# Editing a nanobody against peptidoglycan-associated protein

Target, peptidoglycan-associated protein (possibly a single domain): MGETKIPSETIGTAAGIGETISEGRTSDPMHPIYFDFDRFNIRDDMKPVMEDNALFLLNYPEFRIEIQGNCDERGTNEYNLALGERRAKAAKAYLVNLGVNPDRIDTVSFGEERPLAPEHNEEAWAKNRRDDFVIIK

Starting binder, a nanobody (VHH): QVQLQESGGGLVQPGGSLRLSCAASGFIDNNTIMRWYRQAPGEEREFVAFILVVGGHTNYADSVKGRFTISRDNGKNTLYLQMNSLKPEDTAVYFCVARRRGRPSSWGQGTQVTVSS

The predicted pose of the binder on its target:
């Protein structure tokens, strides 16, 4: 008699949630968001992504997350630590407005210190200007 | 794919009230956000209100807070917008919108609301 597997693609179950990376350093099935240079507002094209993240959290109330704010290398470390914090907090505020309990959401900033792409060009910098959403136990 | 049909628009005097309805056919579930948008002539579409199917959480544009109420019939696929204390600046085509997680939005055809003395 073979082992019965729980379908891992079913969004209505908790099985496998948080075990893999969807993009950047973000836990599947959540998605990262990206920012314009020197900005911390949620871009219009990222609002559907934030809605998807909120809907996931509301349908799976057992999970907590950490929102990790990141910047590209341009500017001082101190400036970018503050900018990353503002990015993470803007995303948290957005999720709370969509009905997610703020106690489920931690924020941290890595500033420019954990680049996803280390190159010195716009392609790399665009990837580094992001919030990651990491599921914590 | 969700299909949406608005109704209840019309002509009303300032200070009056209207109730818009949106009949939805197709999949509406806990992964769905339902919204009202509006568009005045020559202007971009403006967010009015949303309601989440999961938990029923609502939110409103500042321009309509305290005057408009979004709601859903619990056993039915019908979205409502109760509009009170209407002003001429509320004149617009009102659109019902539904979006399921991971999918593009579905839009109704719109219903005209005209607030004029």
């Amino acid at each position: 008699m073979g082992e019965t597997k729980i379908p891992s693609e079913t969004i209505g179950t908790a099985a496998g949630i948080g075990e893999t990376i969807s993009e950047g350093r973000t836990s599947d099935p959540m998605h990262p968001i990206y920012f314009d240079f020197d900005r911390f507002n949620i871009r219009d094209d990222m609002k559907p992504v934030m809605e998807d993240n909120a809907l996931f959290l509301l349908n799976y109330p057992e999970f907590r997350i950490e929102i990790q704010g990141n910047c590209d290398e341009r500017g001082t470390n101190e400036y970018n630590l503050a900018l990353g914090e503002r990015r993470a907090k803007a995303a948290k505020a957005y999720l709370v407005n969509l009905g997610v309990n703020p106690d489920r959401i931690d924020t941290v900033s890595f500033g420019e210190e954990r680049p996803l792409a280390p190159e010195h060009n716009e392609e790399a910098w665009a990837k580094n200007r992001r919030d990651d959403f990491v599921i914590i136990k | 794919q969700v299909q949406l049909q608005e109704s209840g628009g019309g002509l009303v005097q300032p200070g009056g009230s209207l109730r818009l309805s949106c009949a939805a056919s197709g999949f509406i579930d806990n992964n769905t956000i339902m919204r009202w948008y509006r568009q005045a002539p020559g202007e971009e579409r403006e967010f009015v209100a949303f309601i989440l199917v999961v938990g029923g959480h609502t939110n409103y544009a500042d321009s309509v807070k305290g005057r408009f109420t979004i709601s859903r019939d619990n056993g039915k696929n019908t979205l409502y917008l109760q509009m009170n204390s209407l002003k001429p600046e509320d004149t617009a085509v009102y659109f019902c919108v539904a979006r399921r997680r991971g999918r593009p939005s579905s839009w109704g055809q719109g219903t005209q609301v005209t607030v004029s003395s």

The site is mostly helical. It offers an acidic pair, Glu51 and Asp52, near Pro48; a hydrophobic patch including Leu55, Phe56, Leu58 and Leu98; and hydrogen-bonding groups at Asn59, Asn97 and Gly99. All three of the binder's CDR loops reach it.

Numbering runs sequentially along each chain, not by an antibody scheme. All structures and effects on binding here are computed by a prediction model, not measured in a laboratory. Each mutant is made from and compared with the reference, the best design so far.

## Arg35 to Pro

What happens when proline replaces this CDR1 arginine?

Prediction: The mutant is far inferior by the score. Arg35 forms a salt bridge with target Glu51, whereas the mutant cannot be placed reliably on the target. Proline removes the charge and constrains the backbone, and either change could be responsible.

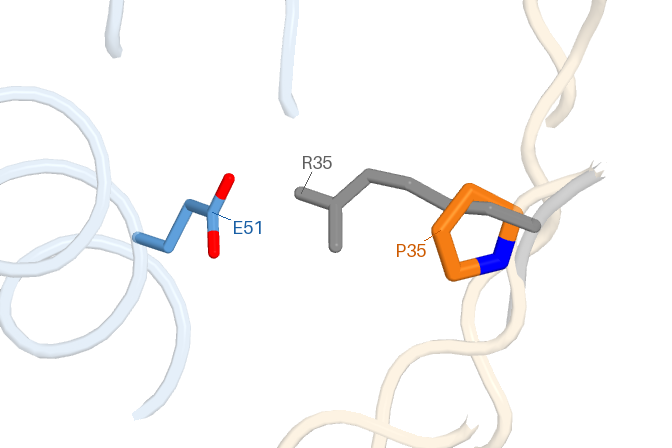
Arg35 to Pro near target Glu51, overlaid on the earlier pose, with the old side chain gray, the new one orange and target residues blue. Dashes in these pictures mark polar contacts in a single prediction; the text counts only contacts that most of the models share.

## Gly55 to Asn

How does adding a side chain here in CDR2 fare?

Prediction: The edit is computed to be favorable, and the mutant becomes the reference. Gly55 has no consistent contact, while Asn55 grazes target Leu58 and Gly99. The binder also shifts, so the gain may owe more to its new placement than to these light contacts.

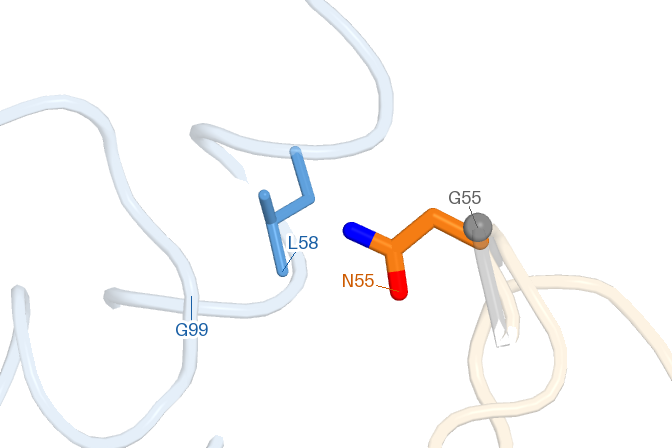
Gly55 to Asn near target Leu58 and Gly99, with the old binder overlaid on the new pose.

## Ile33 to Met

What does a longer, unbranched side chain do here in CDR1?

Prediction: The score is essentially unchanged, so Ile33 stays. Isoleucine only brushes target Glu51, and methionine rests against it. Extra nonpolar contact with a charged residue seems to be worth little.

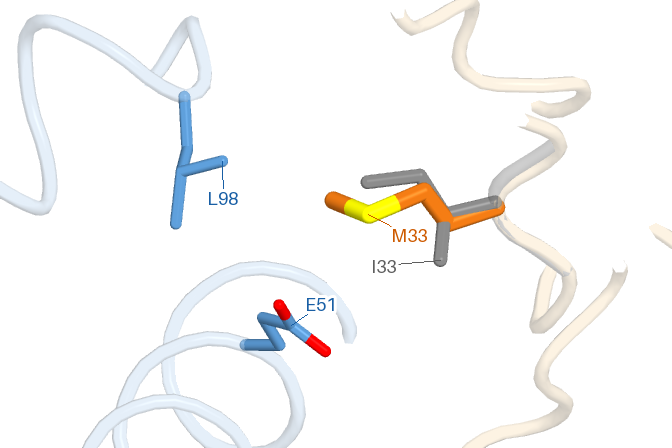
Ile33 to Met with target Glu51 and Leu98.

## Arg35 to Lys

How does lysine compare with arginine at this CDR1 position?

Prediction: Lysine is superior by the score and joins Asn55 in the reference. The salt bridge to target Glu51 persists, while binder Asn59 loses a hydrogen bond to target Asn97. The contacts do not explain the gain, though a smaller cation may fit more easily.

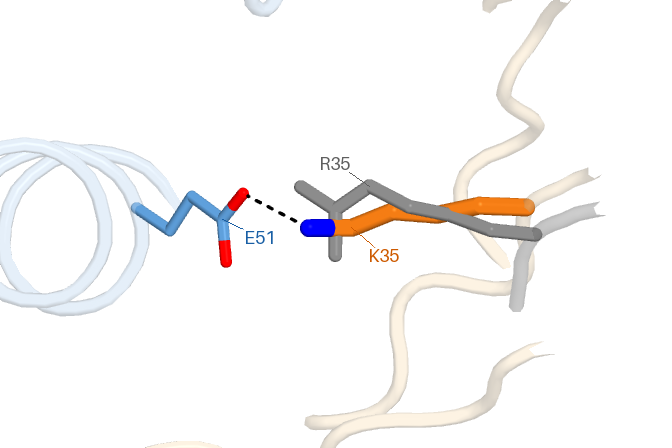
Arg35 to Lys beside target Glu51.

## Asn31 to Leu

What follows when a CDR1 amide gives way to a hydrocarbon of similar size?

Prediction: This is computed to be strongly unfavorable. Asn31 hydrogen-bonds to target Asn59; with leucine, no dependable pose emerges. A leucine side chain cannot make that bond, which suggests that the polar pairing helps seat the loop.

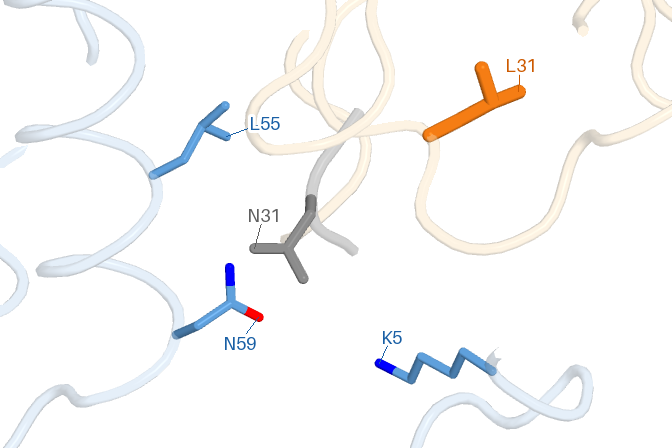
Asn31 to Leu, overlaid on the earlier pose, with target Lys5, Leu55 and Asn59.

## Arg100 to Ile

What is the effect of removing this CDR3 charge?

Prediction: The mutant scores about level with the reference and is not kept. Neither residue holds a contact with the target, so the charge appears dispensable. Binder Asn59 regains its hydrogen bond to target Asn97, without evident benefit.

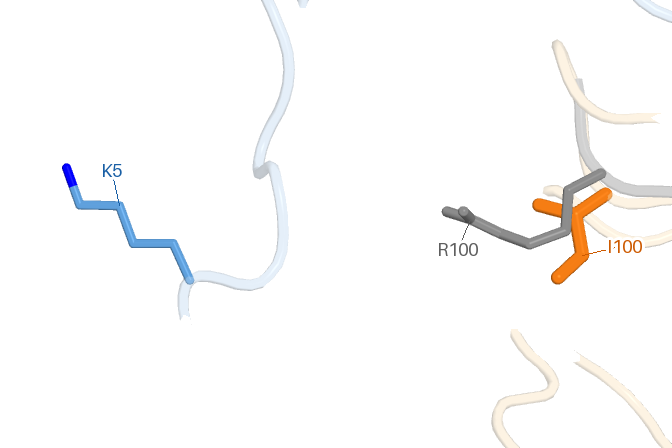
Arg100 to Ile with target Lys5.

## Arg101 to Asn

How does a short, neutral amide fare at the next CDR3 position?

Prediction: By the score, it is inferior. Arg101 lies against target Asp52, Leu55 and Phe56. Asparagine keeps the first two contacts and adds a hydrogen bond to the Asp52 backbone, but misses Phe56. That bond apparently cannot make up for the lost length and positive charge.

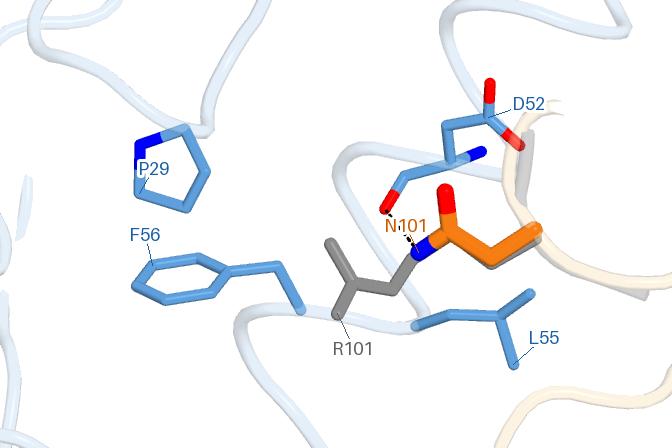
Arg101 to Asn with target Pro29, Asp52, Leu55 and Phe56.

## Phe50 to Ala

What happens when this CDR2 ring is trimmed away?

Prediction: The edit is computed to be roughly neutral, and Phe50 stays. Its contact with target Leu98 disappears, as does the bond from binder Asn59 to the target Asn97 backbone. Binder Leu52 now settles against target Leu55, which may compensate.

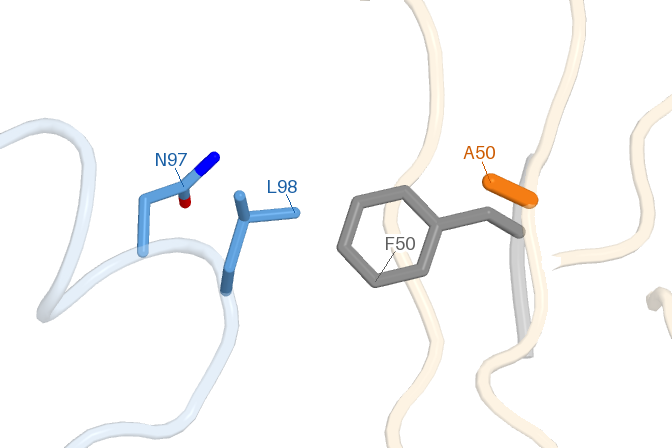
Phe50 to Ala with target Asn97 and Leu98.

## Val54 to Gln

What does a longer, polar residue do at this CDR2 position?

Prediction: Glutamine is far inferior by the score. Valine sits against target Leu58, whereas glutamine only skims target Leu58 and Asn59. A compact hydrocarbon probably suits this leucine surface better than an amide, which needs water or hydrogen-bond partners.

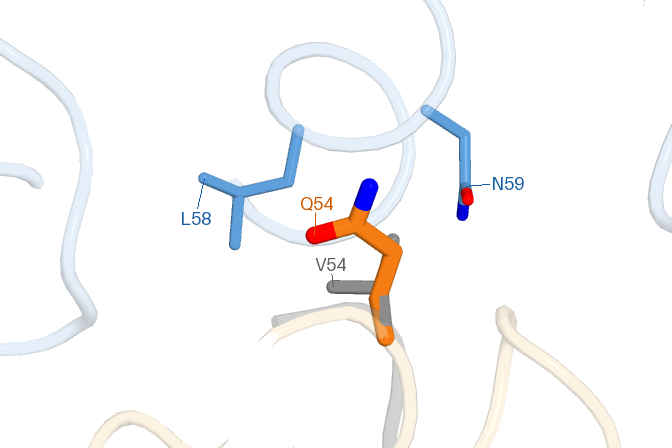
Val54 to Gln with target Leu58 and Asn59.

## Arg99 to Gly

How does the design respond to losing this CDR3 side chain?

Prediction: The loss is computed to be highly unfavorable. Arg99 forms salt bridges with target Glu51 and Asp52, leans on Pro48 and hydrogen-bonds to its backbone. Glycine does none of this. The pose moves, and binder His57, Asn59 and Gly102 lose hydrogen bonds, although binder Leu52 and Asn55 gain contacts with target Leu98. The arginine likely anchors the binder's orientation.

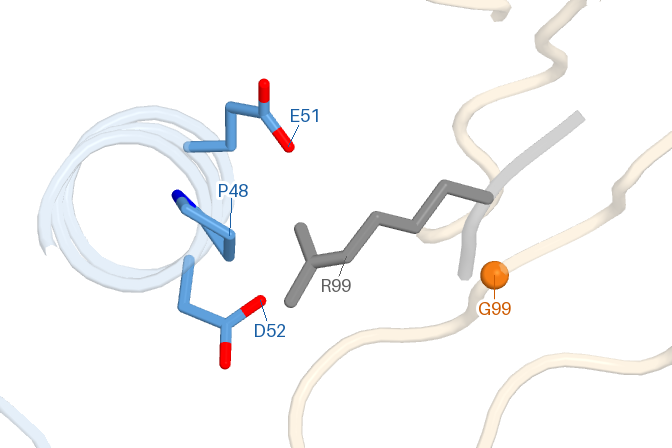
Arg99 to Gly with target Pro48, Glu51 and Asp52.

## Phe27 to Met

What comes of exchanging this CDR1 ring for a flexible chain?

Prediction: The score hardly moves, and Phe27 is retained. Neither side chain engages the target steadily, so there is probably little at the interface to lose.

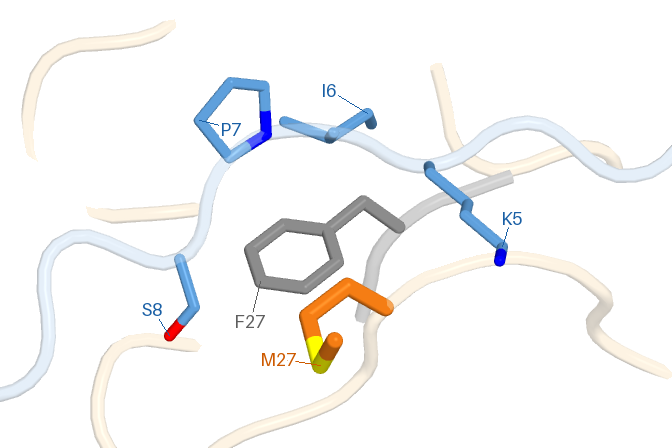
Phe27 to Met with target Lys5, Ile6, Pro7 and Ser8.

## Arg101 to Asp

What happens when this CDR3 charge is reversed?

Prediction: The mutant is greatly inferior by the score. Of arginine's contacts with target Asp52, Leu55 and Phe56, aspartate keeps only Asp52, bringing two negative charges together. Repulsion plausibly explains why it fares worse than asparagine, despite a new contact between binder Ile33 and target Leu55.

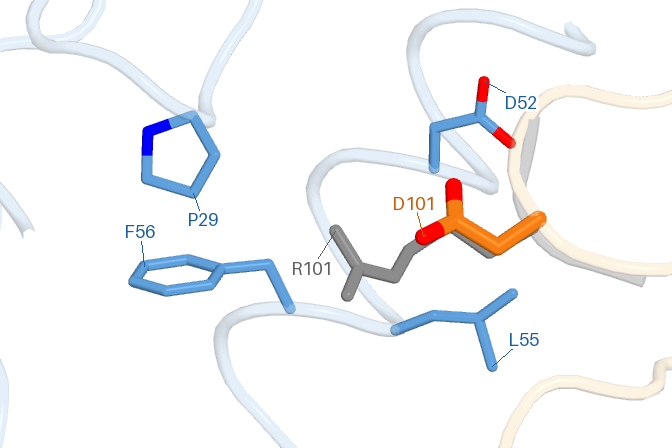
Arg101 to Asp with target Pro29, Asp52, Leu55 and Phe56.

## Arg101 to Lys

How does lysine fare in the same place?

Prediction: It is computed to be about equivalent, so Arg101 stays. Lysine contacts target Asp52 and Leu55, and binder Ile33 also reaches Leu55. Like asparagine and aspartate, it gives up target Phe56, yet without penalty. A long, positive side chain therefore seems to matter more than touching that ring.

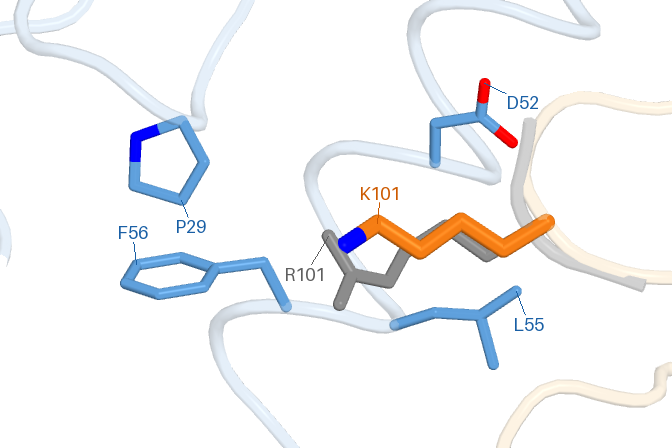
Arg101 to Lys with target Pro29, Asp52, Leu55 and Phe56.

## Arg99 to Leu

What does hydrophobic bulk do at this CDR3 position?

Prediction: Leucine is computed to be very unfavorable. The contacts with target Pro48, Glu51 and Asp52 vanish, and the binder shifts. Binder Asn59 and Gly102 lose hydrogen bonds, while Ile33 meets target Leu55. Binder Arg101 leaves target Phe56 and gains a salt bridge and a hydrogen bond with Asp52, but this is no rescue. With glycine and leucine both failing, position 99 appears to need arginine's charge and reach.

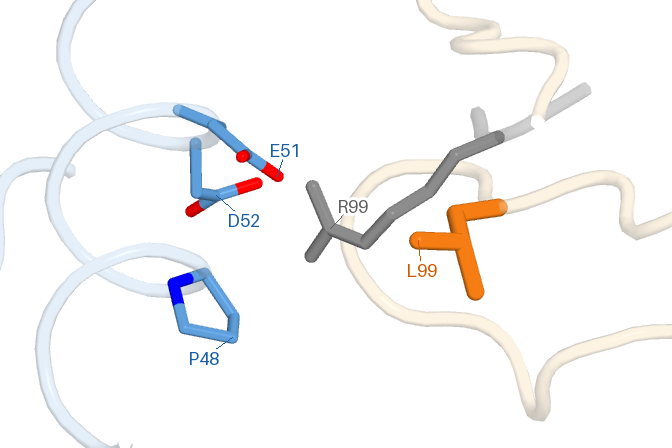
Arg99 to Leu with target Pro48, Glu51 and Asp52.

## Phe27 to Tyr

What does a hydroxyl on this CDR1 ring do?

Prediction: The mutant roughly ties with the reference and is set aside. Tyrosine, like phenylalanine and methionine, finds no lasting partner on the target, consistent with a position outside the interface.

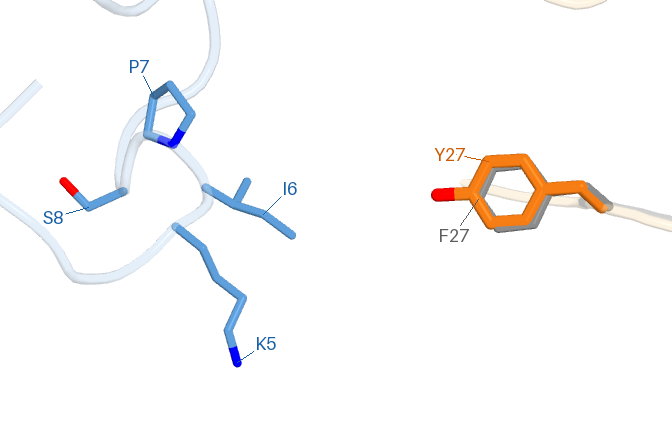
Phe27 to Tyr with target Lys5, Ile6, Pro7 and Ser8.

## Leu52 to Met

How does methionine compare with this CDR2 leucine?

Prediction: Methionine is superior by the score and enters the reference. Leucine makes only glancing contact with target Leu58 and Leu98, while methionine nestles against both and against Leu55. Its longer, flexible chain probably fills this hydrophobic patch more completely.

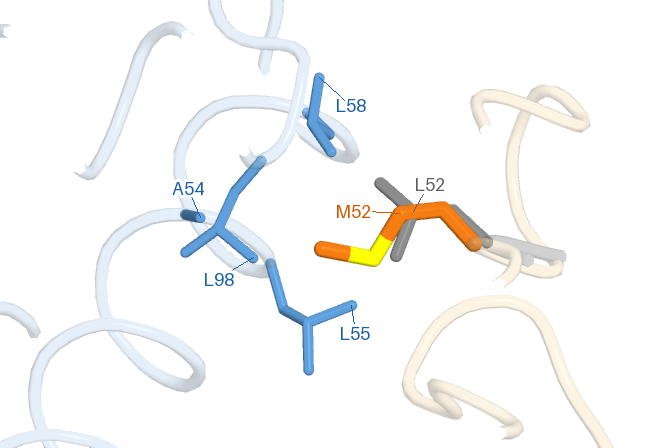
Leu52 to Met with target Ala54, Leu55, Leu58 and Leu98.

## Gly102 to Asn

What happens when this CDR3 glycine gains an amide side chain?

Prediction: The computed effect is about neutral, and Gly102 stays. The hydrogen bond from its backbone to target Asp52 survives, and asparagine adds one to target His31. That bond may merely replace one with water.

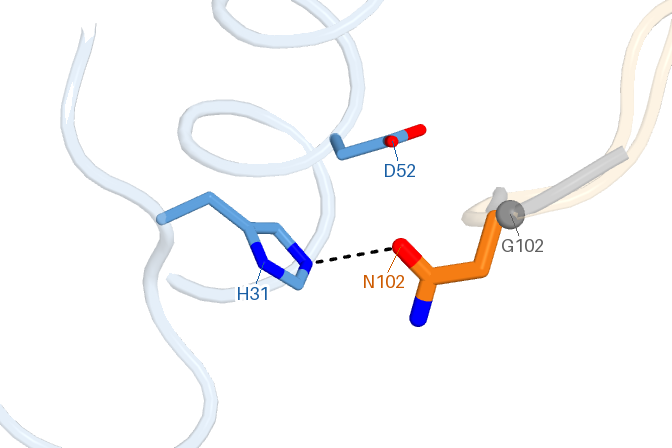
Gly102 to Asn with target His31 and Asp52.

## Gly102 to Tyr

How does a large aromatic residue fare there?

Prediction: It is comparable by the score and is not adopted. Tyrosine preserves the backbone bond to target Asp52, rests on target Pro7 and Asp52, and hydrogen-bonds to the target Pro29 backbone. Binder Met52, however, loses contact with target Leu98, possibly offsetting these additions.

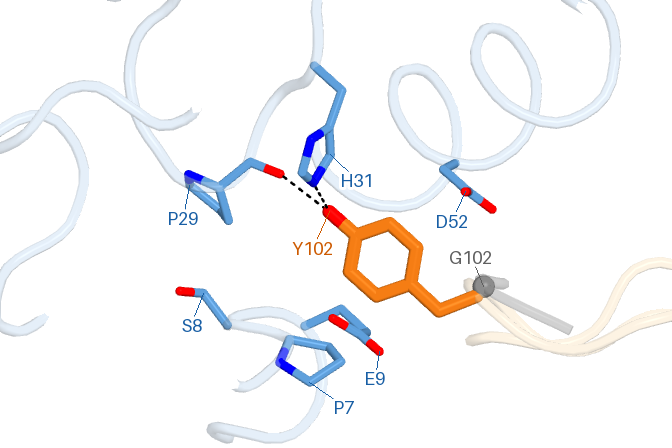
Gly102 to Tyr with target Pro7, Ser8, Glu9, Pro29, His31 and Asp52.

## The resulting design

The best design carries Arg35 to Lys, Leu52 to Met and Gly55 to Asn. It is far superior to the start by the score, and its interface is predicted with confidence.

Final sequence: QVQLQESGGGLVQPGGSLRLSCAASGFIDNNTIMKWYRQAPGEEREFVAFIMVVNGHTNYADSVKGRFTISRDNGKNTLYLQMNSLKPEDTAVYFCVARRRGRPSSWGQGTQVTVSS

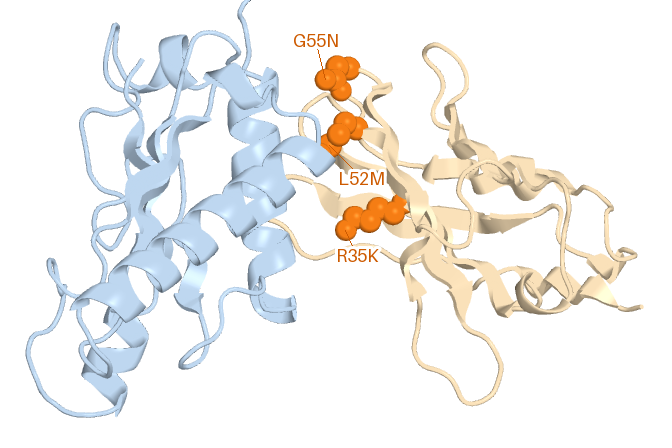
The final complex, with the target pale blue, the binder pale orange and the side chains that differ from the start as orange spheres.

## What this target wants from a binder

The predictions favor positive side chains facing target Glu51 and Asp52. Binder Arg99 bridges both acids, lysine is preferred at 35, and either arginine or lysine serves at 101.

Against target Leu55, Leu58 and Leu98, they favor nonpolar residues of suitable reach: a flexible methionine at binder position 52 and a compact valine at 54. Binder Asn31 supplies a polar partner for target Asn59. Binder Asn30, His57 and Asn59 also make modelled hydrogen bonds, but no mutant tests them directly.

Binder positions 27, 33, 50, 100 and 102 tolerate the edits tried, and extra contacts there bring no predicted gain. The edits to avoid are those computed to be unfavorable: proline at 35, leucine at 31, glutamine at 54, glycine or leucine at 99, and a short neutral or, above all, acidic side chain at 101.